Biochemist: Which surface does this minibinder cover on its target, an NlpC/P60 domain-containing protein from Actinomycetes?

The target sequence is MSTSRVPGRLTSRAEIIERAESWLRRPVAYGQNKFHANEFGIYRADCSGYVSMAWGMPGRPEDRHGGLDTVGLAGASVEISQGELVAGDVLIRTDGTNLTRHVVLFGGWADEAGEKYWGYEQAGGTRTALRLVTFPYETSPELYVSRRYLNVVEEAA

The 71-residue starting binder is MRRVPSDDDDEEALLFDDFEGARAYLEEHFSPYIAASALSHLRRIVRKAPSPRPILIRHRGRDHGYIYFEA

Computed backbone of the complex, before any changes:
């Protein structure tokens, strides 16, 4: 039976993190009009381009490089609760403009209280980073939603 | 280990030649839980690197941090 719900790679959680790590090994400067190419493909060097690369999402047919934008990633995912977050899920804000939208790949909790997590992030003014992020995000936290890629392959329990 | 320029007086920016230097620093300057979780991620990244690379750590106090490789 098909397990794919959207166009895009069927990607395990371990694979999502491995893909995210590839940009950390050679950090990529942020740019909405820039592309980075590696063994996993050619993707935009912005927040949603990075997550698209990690998930293995292709771009839209008319834009075969660069992946989906933040709203597109929300469409390729399902909302989950905070308690369901595991590595490979995202914290995502889709409202407003390209100046307000953001997405961070969740890498795991960094404390027992769930106050901080390790985020794989491509953000303006910096390079690819694995950093401590205040859950769900430091600015406008009420606007961030936890979401899960529809084509993620779950590891056996 | 060597310090690198930082834009913020409260931020430490440190470049390590190898994993063991970064590990020792994380264990000394971060809480045990944060250090352990950071090392779990860092060990995976370093193990798969094609060659030894410097590790940059930026942080403020014991609960802020960025970790990435620099050529």
């Amino acid at each position: 039976m098909s397990t794919s719900r959207v166009p895009g790679r069927l990607t395990s959680r371990a694979e999502i993190i491995e893909r995210a790590e590839s940009w950390l090994r050679r950090p990529v400067a942020y740019g909405q009009n820039k592309f980075h190419a590696n063994e996993f493909g050619i993707y935009r060097a912005d927040c949603s381009g990075y997550v698209s690369m990690a998930w293995g999402m292709p771009g839209r047919p008319e834009d075969r490089h660069g992946g989906l934008d933040t709203v597109g990633l929300a469409g390729a995912s399902v909302e989950i609760s905070q308690g369901e977050l595991v590595a490979g899920d995202v914290l995502i804000r889709t409202d407003g403009t390209n100046l307000t939208r953001h997405v961070v790949l969740f890498g795991g909790w960094a404390d027992e209280a769930g106050e901080k997590y390790w985020g794989y992030e491509q953000a303006g003014g910096t390079r690819t980073a694995l950093r401590l992020v205040t859950f769900p995000y430091e600015t406008s936290p009420e606007l961030y939603v936890s979401r899960r890629y529809l084509n993620v392959v779950e590891e056996a329990a | 280990m060597r310090r690198v320029p930082s834009d913020d007086d409260d931020e430490e920016a440190l470049l390590f030649d190898d994993f063991e230097g970064a590990r020792a620093y994380l264990e000394e300057h971060f809480s045990p839980y944060i250090a352990a979780s950071a090392l779990s991620h860092l060990r995976r990244i370093v193990r798969k690197a094609p060659s030894p690379r410097p590790i940059l750590i930026r942080h403020r106090g014991r609960d802020h941090g960025y970790i990435y490789f620099e050529a």

Structural biologist: It covers strands carrying the target's W118, L130 and L132, neighbouring loops, and a helix bearing E21 and R25. The binder's second helix lies across W118 and reaches E21, while its third strand makes backbone hydrogen bonds with L130 and L132. All structures and changes in binding here are computed, not measured.

Biochemist: In the first trial, is the binder mutation F69→M a gain or a loss?

Structural biologist: A large predicted loss. The binder's F69, on the third strand, rests against the target's R25, whereas the methionine variant cannot be placed reliably on the target. A flexible chain may be a poor substitute for the flat ring.

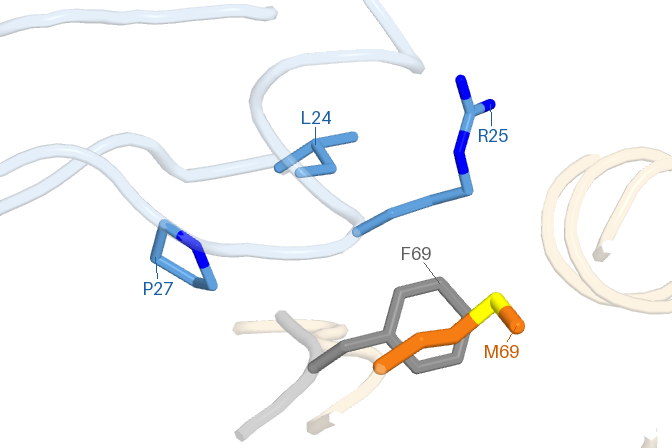
F69→M near the target's L24, R25 and P27, with the old side chain gray, the new one orange and target residues blue. The close-ups each come from a single predicted structure, whose polar contacts are dashed; only those that persist from model to model count as bonds in the text.

Biochemist: Does Y33→E improve binding, or is it a liability?

Structural biologist: It improves predicted binding and joins the running best. On the second helix, tyrosine lies against the target's A110, D111 and E112. Glutamate keeps D111 and E112 and adds a hydrogen bond to E112's backbone. That bond may outweigh both the nearby like charge and the loss of the bond from binder H41 to the target's G107 backbone.

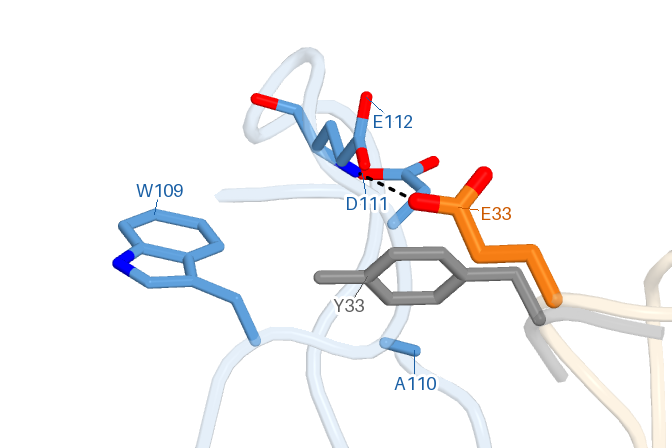
Y33→E beside the target's W109, A110, D111 and E112.

Biochemist: With F69→P, does the binder become less sticky?

Structural biologist: Yes, far less sticky in the prediction. The ring now only grazes the target's L24, R25 and P27, yet proline leaves no dependable binding arrangement. Lacking an amide hydrogen, it probably disrupts the strand.

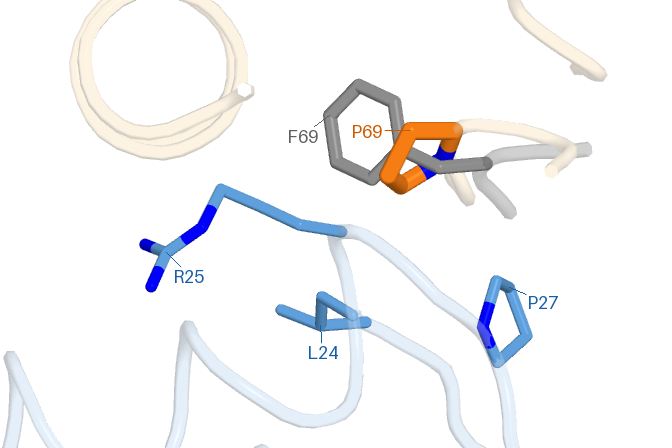
F69→P laid onto the earlier design's pose, with the target's L24, R25 and P27.

Biochemist: Does D63→L help or hurt?

Structural biologist: It is predicted to hurt badly. This third-strand aspartate brushes the target's K116 and L132, while leucine finds no lasting partner. The binder shifts, and its E70 loses a salt bridge to the target's R127, so the damage may be indirect.

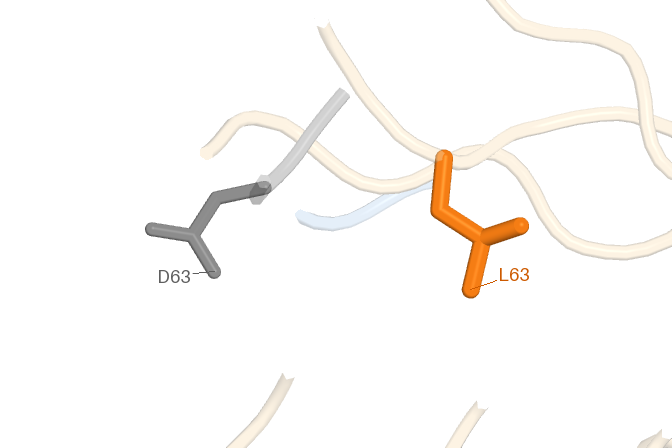
D63→L, with the old binder laid onto the new pose.

Biochemist: Does Y68→H make it a weaker binder?

Structural biologist: Not weaker, just about equivalent as modelled, so tyrosine stays. This third-strand position trades contact with the target's R127 for P27, and binder E70 loses its salt bridge to R127. The new contact may offset those losses.

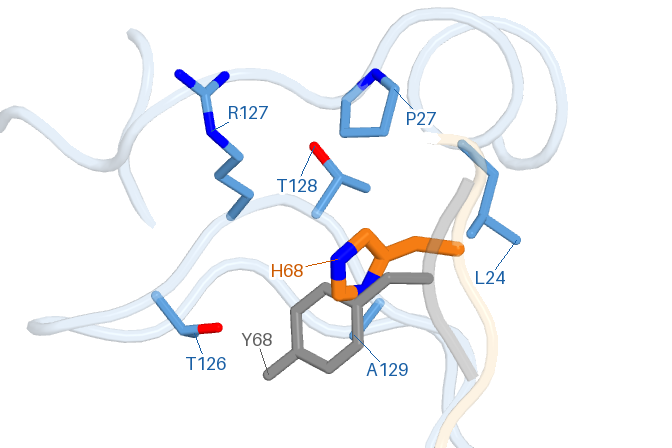
Y68→H among target residues including P27, T126, R127 and A129.

Biochemist: True or false: F69→Y would outperform the running best.

Structural biologist: False, it is expected to fall far short. Tyrosine sits against the target's R25 and P27, which phenylalanine only skims, so the contacts don't explain the loss. Perhaps the added hydroxyl is hard to accommodate.

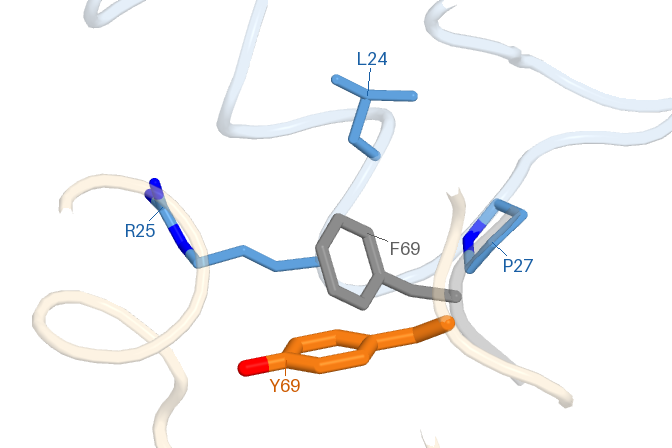
F69→Y beside the target's L24, R25 and P27.

Biochemist: Would you call F69→R a gain or a loss?

Structural biologist: A heavy loss, by prediction. Light contact with the target's L24, R25 and P27 gives way to an uncertain placement of the whole binder. A positive charge near R25 could be unwelcome, as could losing the ring.

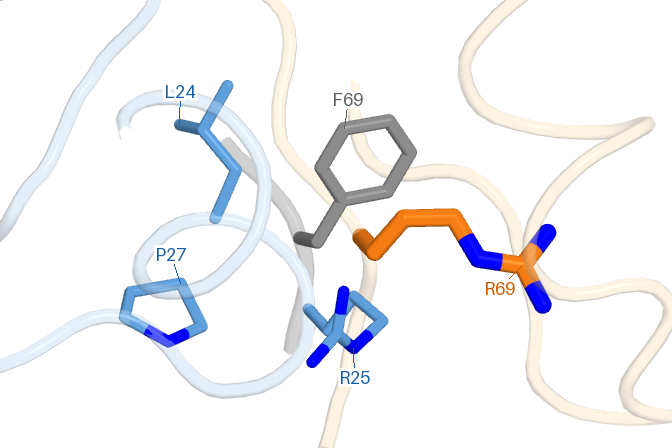
F69→R near the target's L24, R25 and P27.

Biochemist: Is the L56→P variant a stronger binder?

Structural biologist: No, it is computed to be much weaker. Leucine, on the second strand, just reaches the target's R127, and proline holds no steady contact. The binder moves, separating its I34, H41 and E70 from the target's A110, G107 and R127, respectively. That suggests leucine supports the binder's fold.

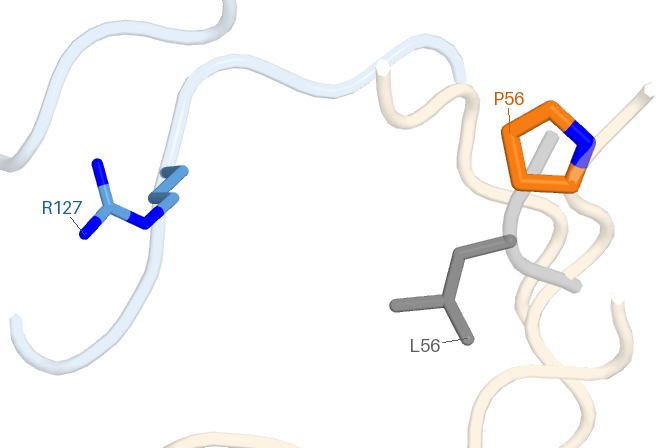
L56→P near the target's R127.

Biochemist: Does L56→N make the binder less sticky?

Structural biologist: Yes, predicted binding drops sharply. Leucine's contact with the target's R127 is marginal, yet asparagine yields no trustworthy complex. As with proline, the likely cost is losing a hydrophobic side chain that suits a strand.

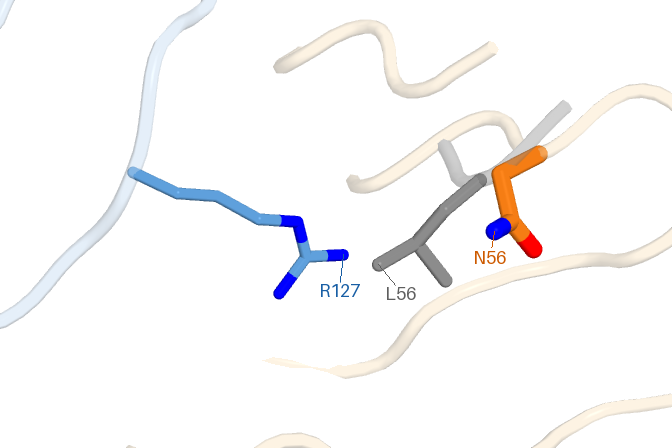
L56→N laid onto the earlier design's pose, with the target's R127.

Biochemist: Is E33→G an improvement or a liability?

Structural biologist: A serious predicted liability. Glutamate lies against the target's D111 and E112 and bonds to the latter's backbone, while the glycine variant has no reliable placement. Glycine removes the side chain and may also loosen the helix.

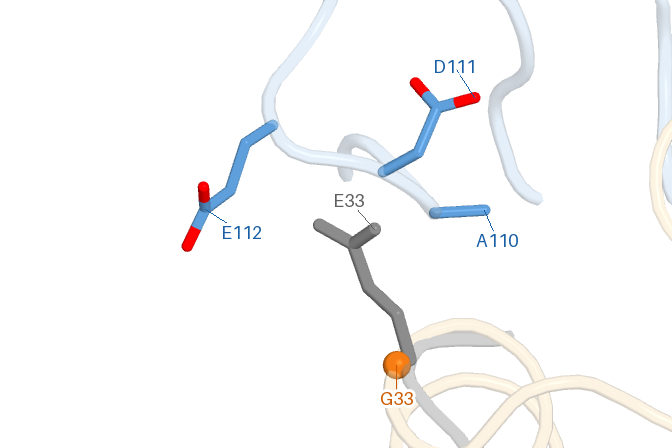
E33→G laid onto the earlier design's pose, with the target's A110, D111 and E112.

Biochemist: I wonder whether D63→Y weakens the binder.

Structural biologist: Yes, greatly, in the prediction. Where aspartate grazes the target's K116 and L132, tyrosine gains a backbone hydrogen bond with K116, but binder E70 loses its bridge to target R127. Taken with leucine, this suggests the position prefers something small and polar.

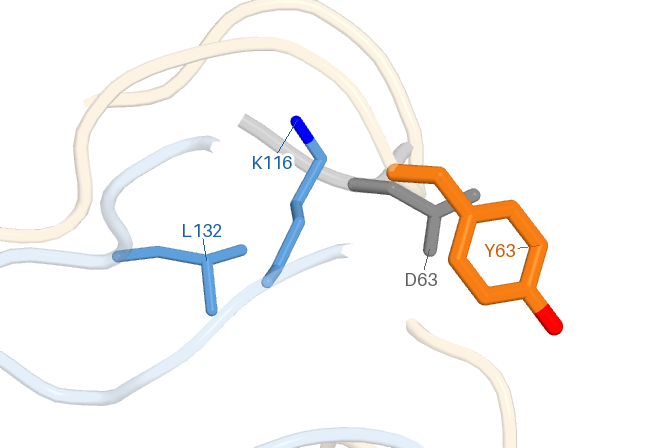
D63→Y near the target's K116 and L132.

Biochemist: True or false: I34→Y would beat the running best.

Structural biologist: False, its modelled binding is far worse. Isoleucine, on the second helix, touches the target's A110 and L132. Tyrosine keeps only L132, and the bridge from binder E70 to target R127 disappears. The ring may be too bulky here.

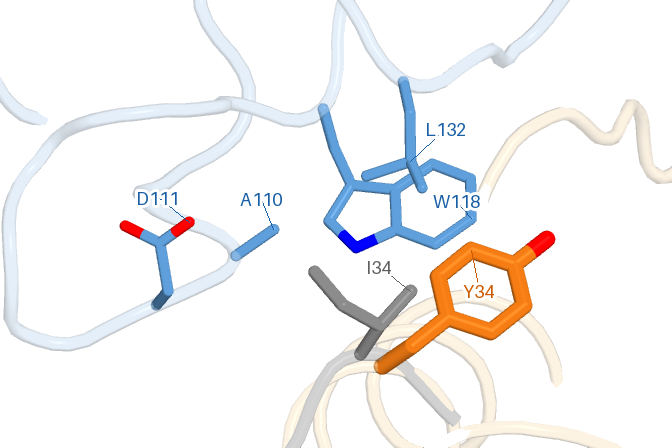
I34→Y among the target's A110, D111, W118 and L132.

Biochemist: Is H41→L a gain or a loss, in your view?

Structural biologist: A predicted gain, carried forward alongside E33. Histidine, on the second helix, contacts the target's G107, W118 and L130 and hydrogen-bonds to Y120. Leucine keeps just W118 and L130. Binder I34 now also meets W118, while binder R44 loses a hydrogen bond to Y120. A better nonpolar fit around the tryptophan seems to be worth more than those polar bonds.

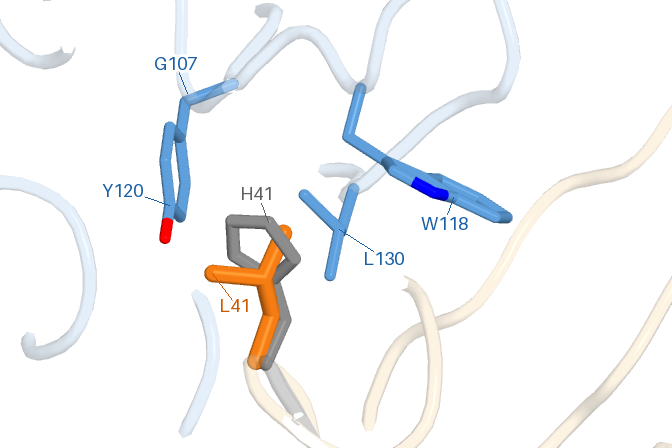
H41→L among the target's G107, W118, Y120 and L130.

Biochemist: Does L41→M give a stronger binder?

Structural biologist: No, a weaker one as computed. Methionine adds the target's G107 and Y120 to leucine's contacts. Binder S37 gains packing and a hydrogen bond at target A110, and binder R44 regains Y120, but binder I34 leaves W118. More contacts need not mean a better fit, and methionine's flexibility may carry a cost.

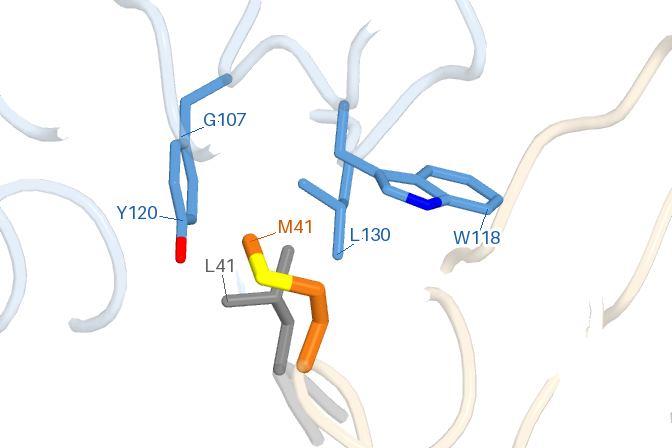
L41→M among the target's G107, W118, Y120 and L130.

Biochemist: With F69→E, is the binder less sticky?

Structural biologist: Yes, much less, by prediction. In the running best, the ring nestles against the target's L24, R25 and P27, which glutamate scarcely reaches. Binder I34 and Y68 also lose the target's W118 and R127, respectively. A charge opposite to R25's apparently cannot replace the nonpolar ring.

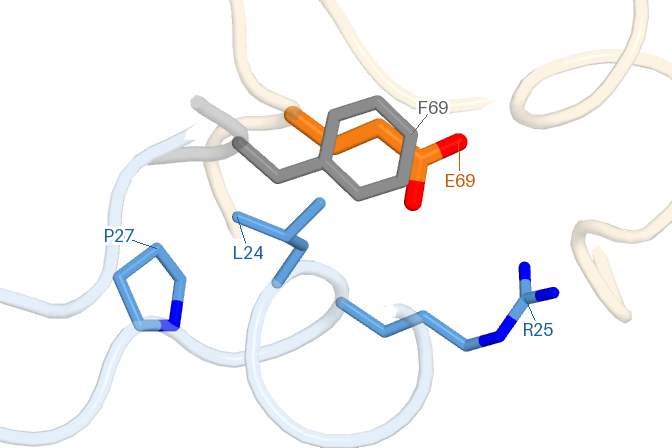
F69→E near the target's L24, R25 and P27.

Biochemist: Does Y68→Q improve binding or detract from it?

Structural biologist: It improves predicted binding, joining E33 and L41 in the running best. Tyrosine rests on the target's R127 and A129. Glutamine keeps A129 and hydrogen-bonds to T126 and the R127 backbone, so its amide seems to suit this loop's polar groups. Binder I67 also gains packing against target L130, while binder F69 loses target P27.

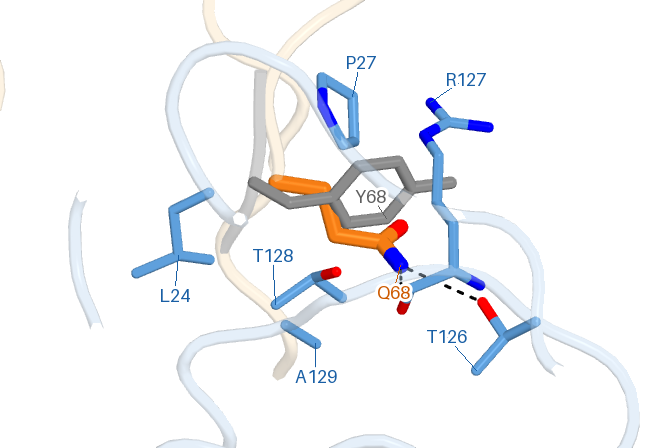
Y68→Q among target residues including T126, R127, T128 and A129.

Biochemist: Might L41→F make this a weaker binder?

Structural biologist: No, the two are modelled as roughly equal, so leucine stays. Phenylalanine keeps the target's W118 and L130 and adds G107 and Y120. Binder R44 bonds to Y120 and binder A71 meets target R127, but binder I34 loses W118 and binder R53 loses its bond to the target's R25 backbone. These changes plausibly cancel.

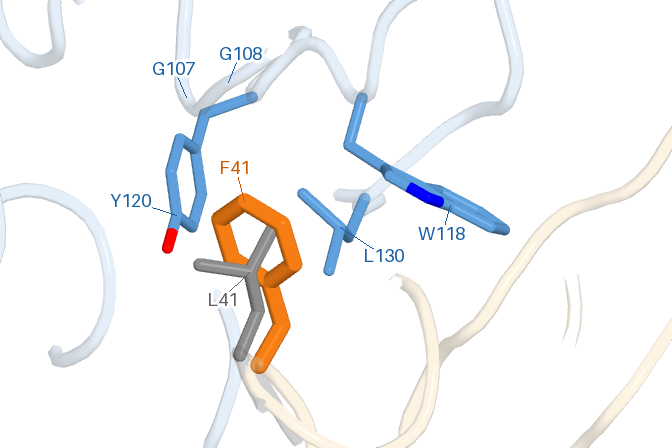
L41→F among the target's G107, G108, W118, Y120 and L130.

Biochemist: True or false: R62→Y would outperform the running best.

Structural biologist: False, it is predicted to trail by a wide margin. This loop arginine skims the target's L132, tyrosine makes no persistent contact, and binder I67 loses its packing on target L130. Such small changes hardly explain so large a drop.

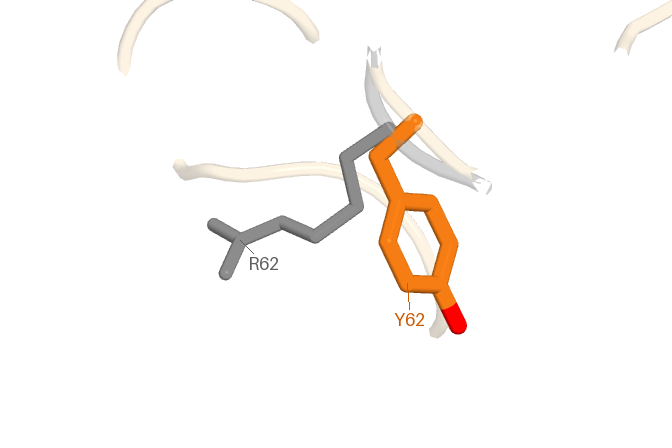
R62→Y on the binder.

Biochemist: Is Q68→H a gain or a loss?

Structural biologist: A large computed loss. Histidine keeps the target's A129 but lacks glutamine's hydrogen bonds to T126 and R127. Binder D63 and I67 lose packing on target K116 and L130, though binder I34 gains target A110. Since histidine ties with tyrosine in an earlier background, I infer that neither ring supplies the bonds that favor glutamine.

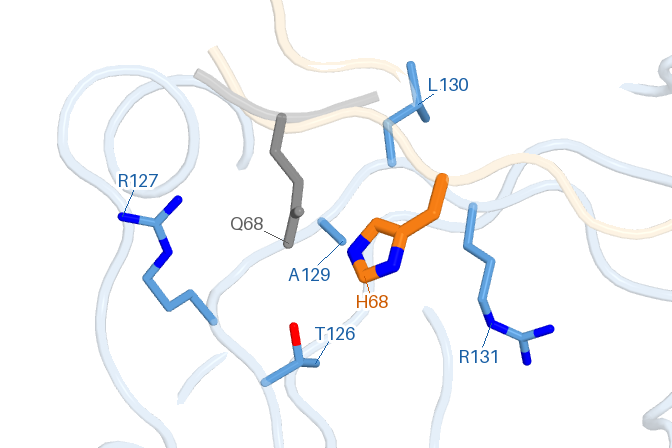
Q68→H, with the old binder laid onto the new pose, near the target's T126, R127, A129, L130 and R131.

Biochemist: Which design ranks best overall?

Structural biologist: The one with Y33→E + H41→L + Y68→Q. It is predicted to bind far better than the start, with a confidently modelled interface.

Its sequence is MRRVPSDDDDEEALLFDDFEGARAYLEEHFSPEIAASALSLLRRIVRKAPSPRPILIRHRGRDHGYIQFEA

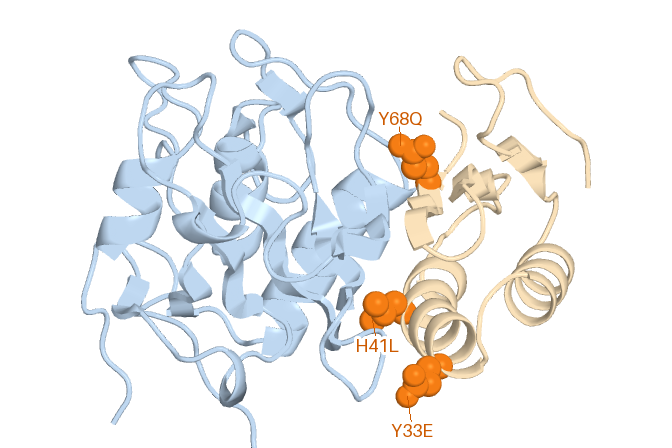
The whole final complex, with the target pale blue, the binder pale orange and side chains that differ from the start as orange spheres.

Biochemist: So what does this target want from a binder?

Structural biologist: The predictions favor a nonpolar centre, with binder I34, A38, L41 and I67 gathered on the target's W118. At binder position 41, leucine and phenylalanine do comparably, while histidine and methionine trail leucine. Alongside, the backbones of binder G65 and I67 pair with the target's L132 and L130.

Around that centre they favor well-placed polar groups: glutamate at 33 reaching the target's E112 backbone, and glutamine at 68 bonding to the target's T126 and R127. Binder S37 bonds to target W118 and binder R44 forms a salt bridge with target E21, though no trial tests either.

They also favor keeping the binder's L56, R62, D63 and F69, however modest their contacts look. F69 ends with only a backbone bond to the target's R127, yet every replacement tried fares far worse. The things to avoid are proline at the tested strand positions, glycine at 33, tyrosine at 34, and the assumption that a side chain making little contact is free to change.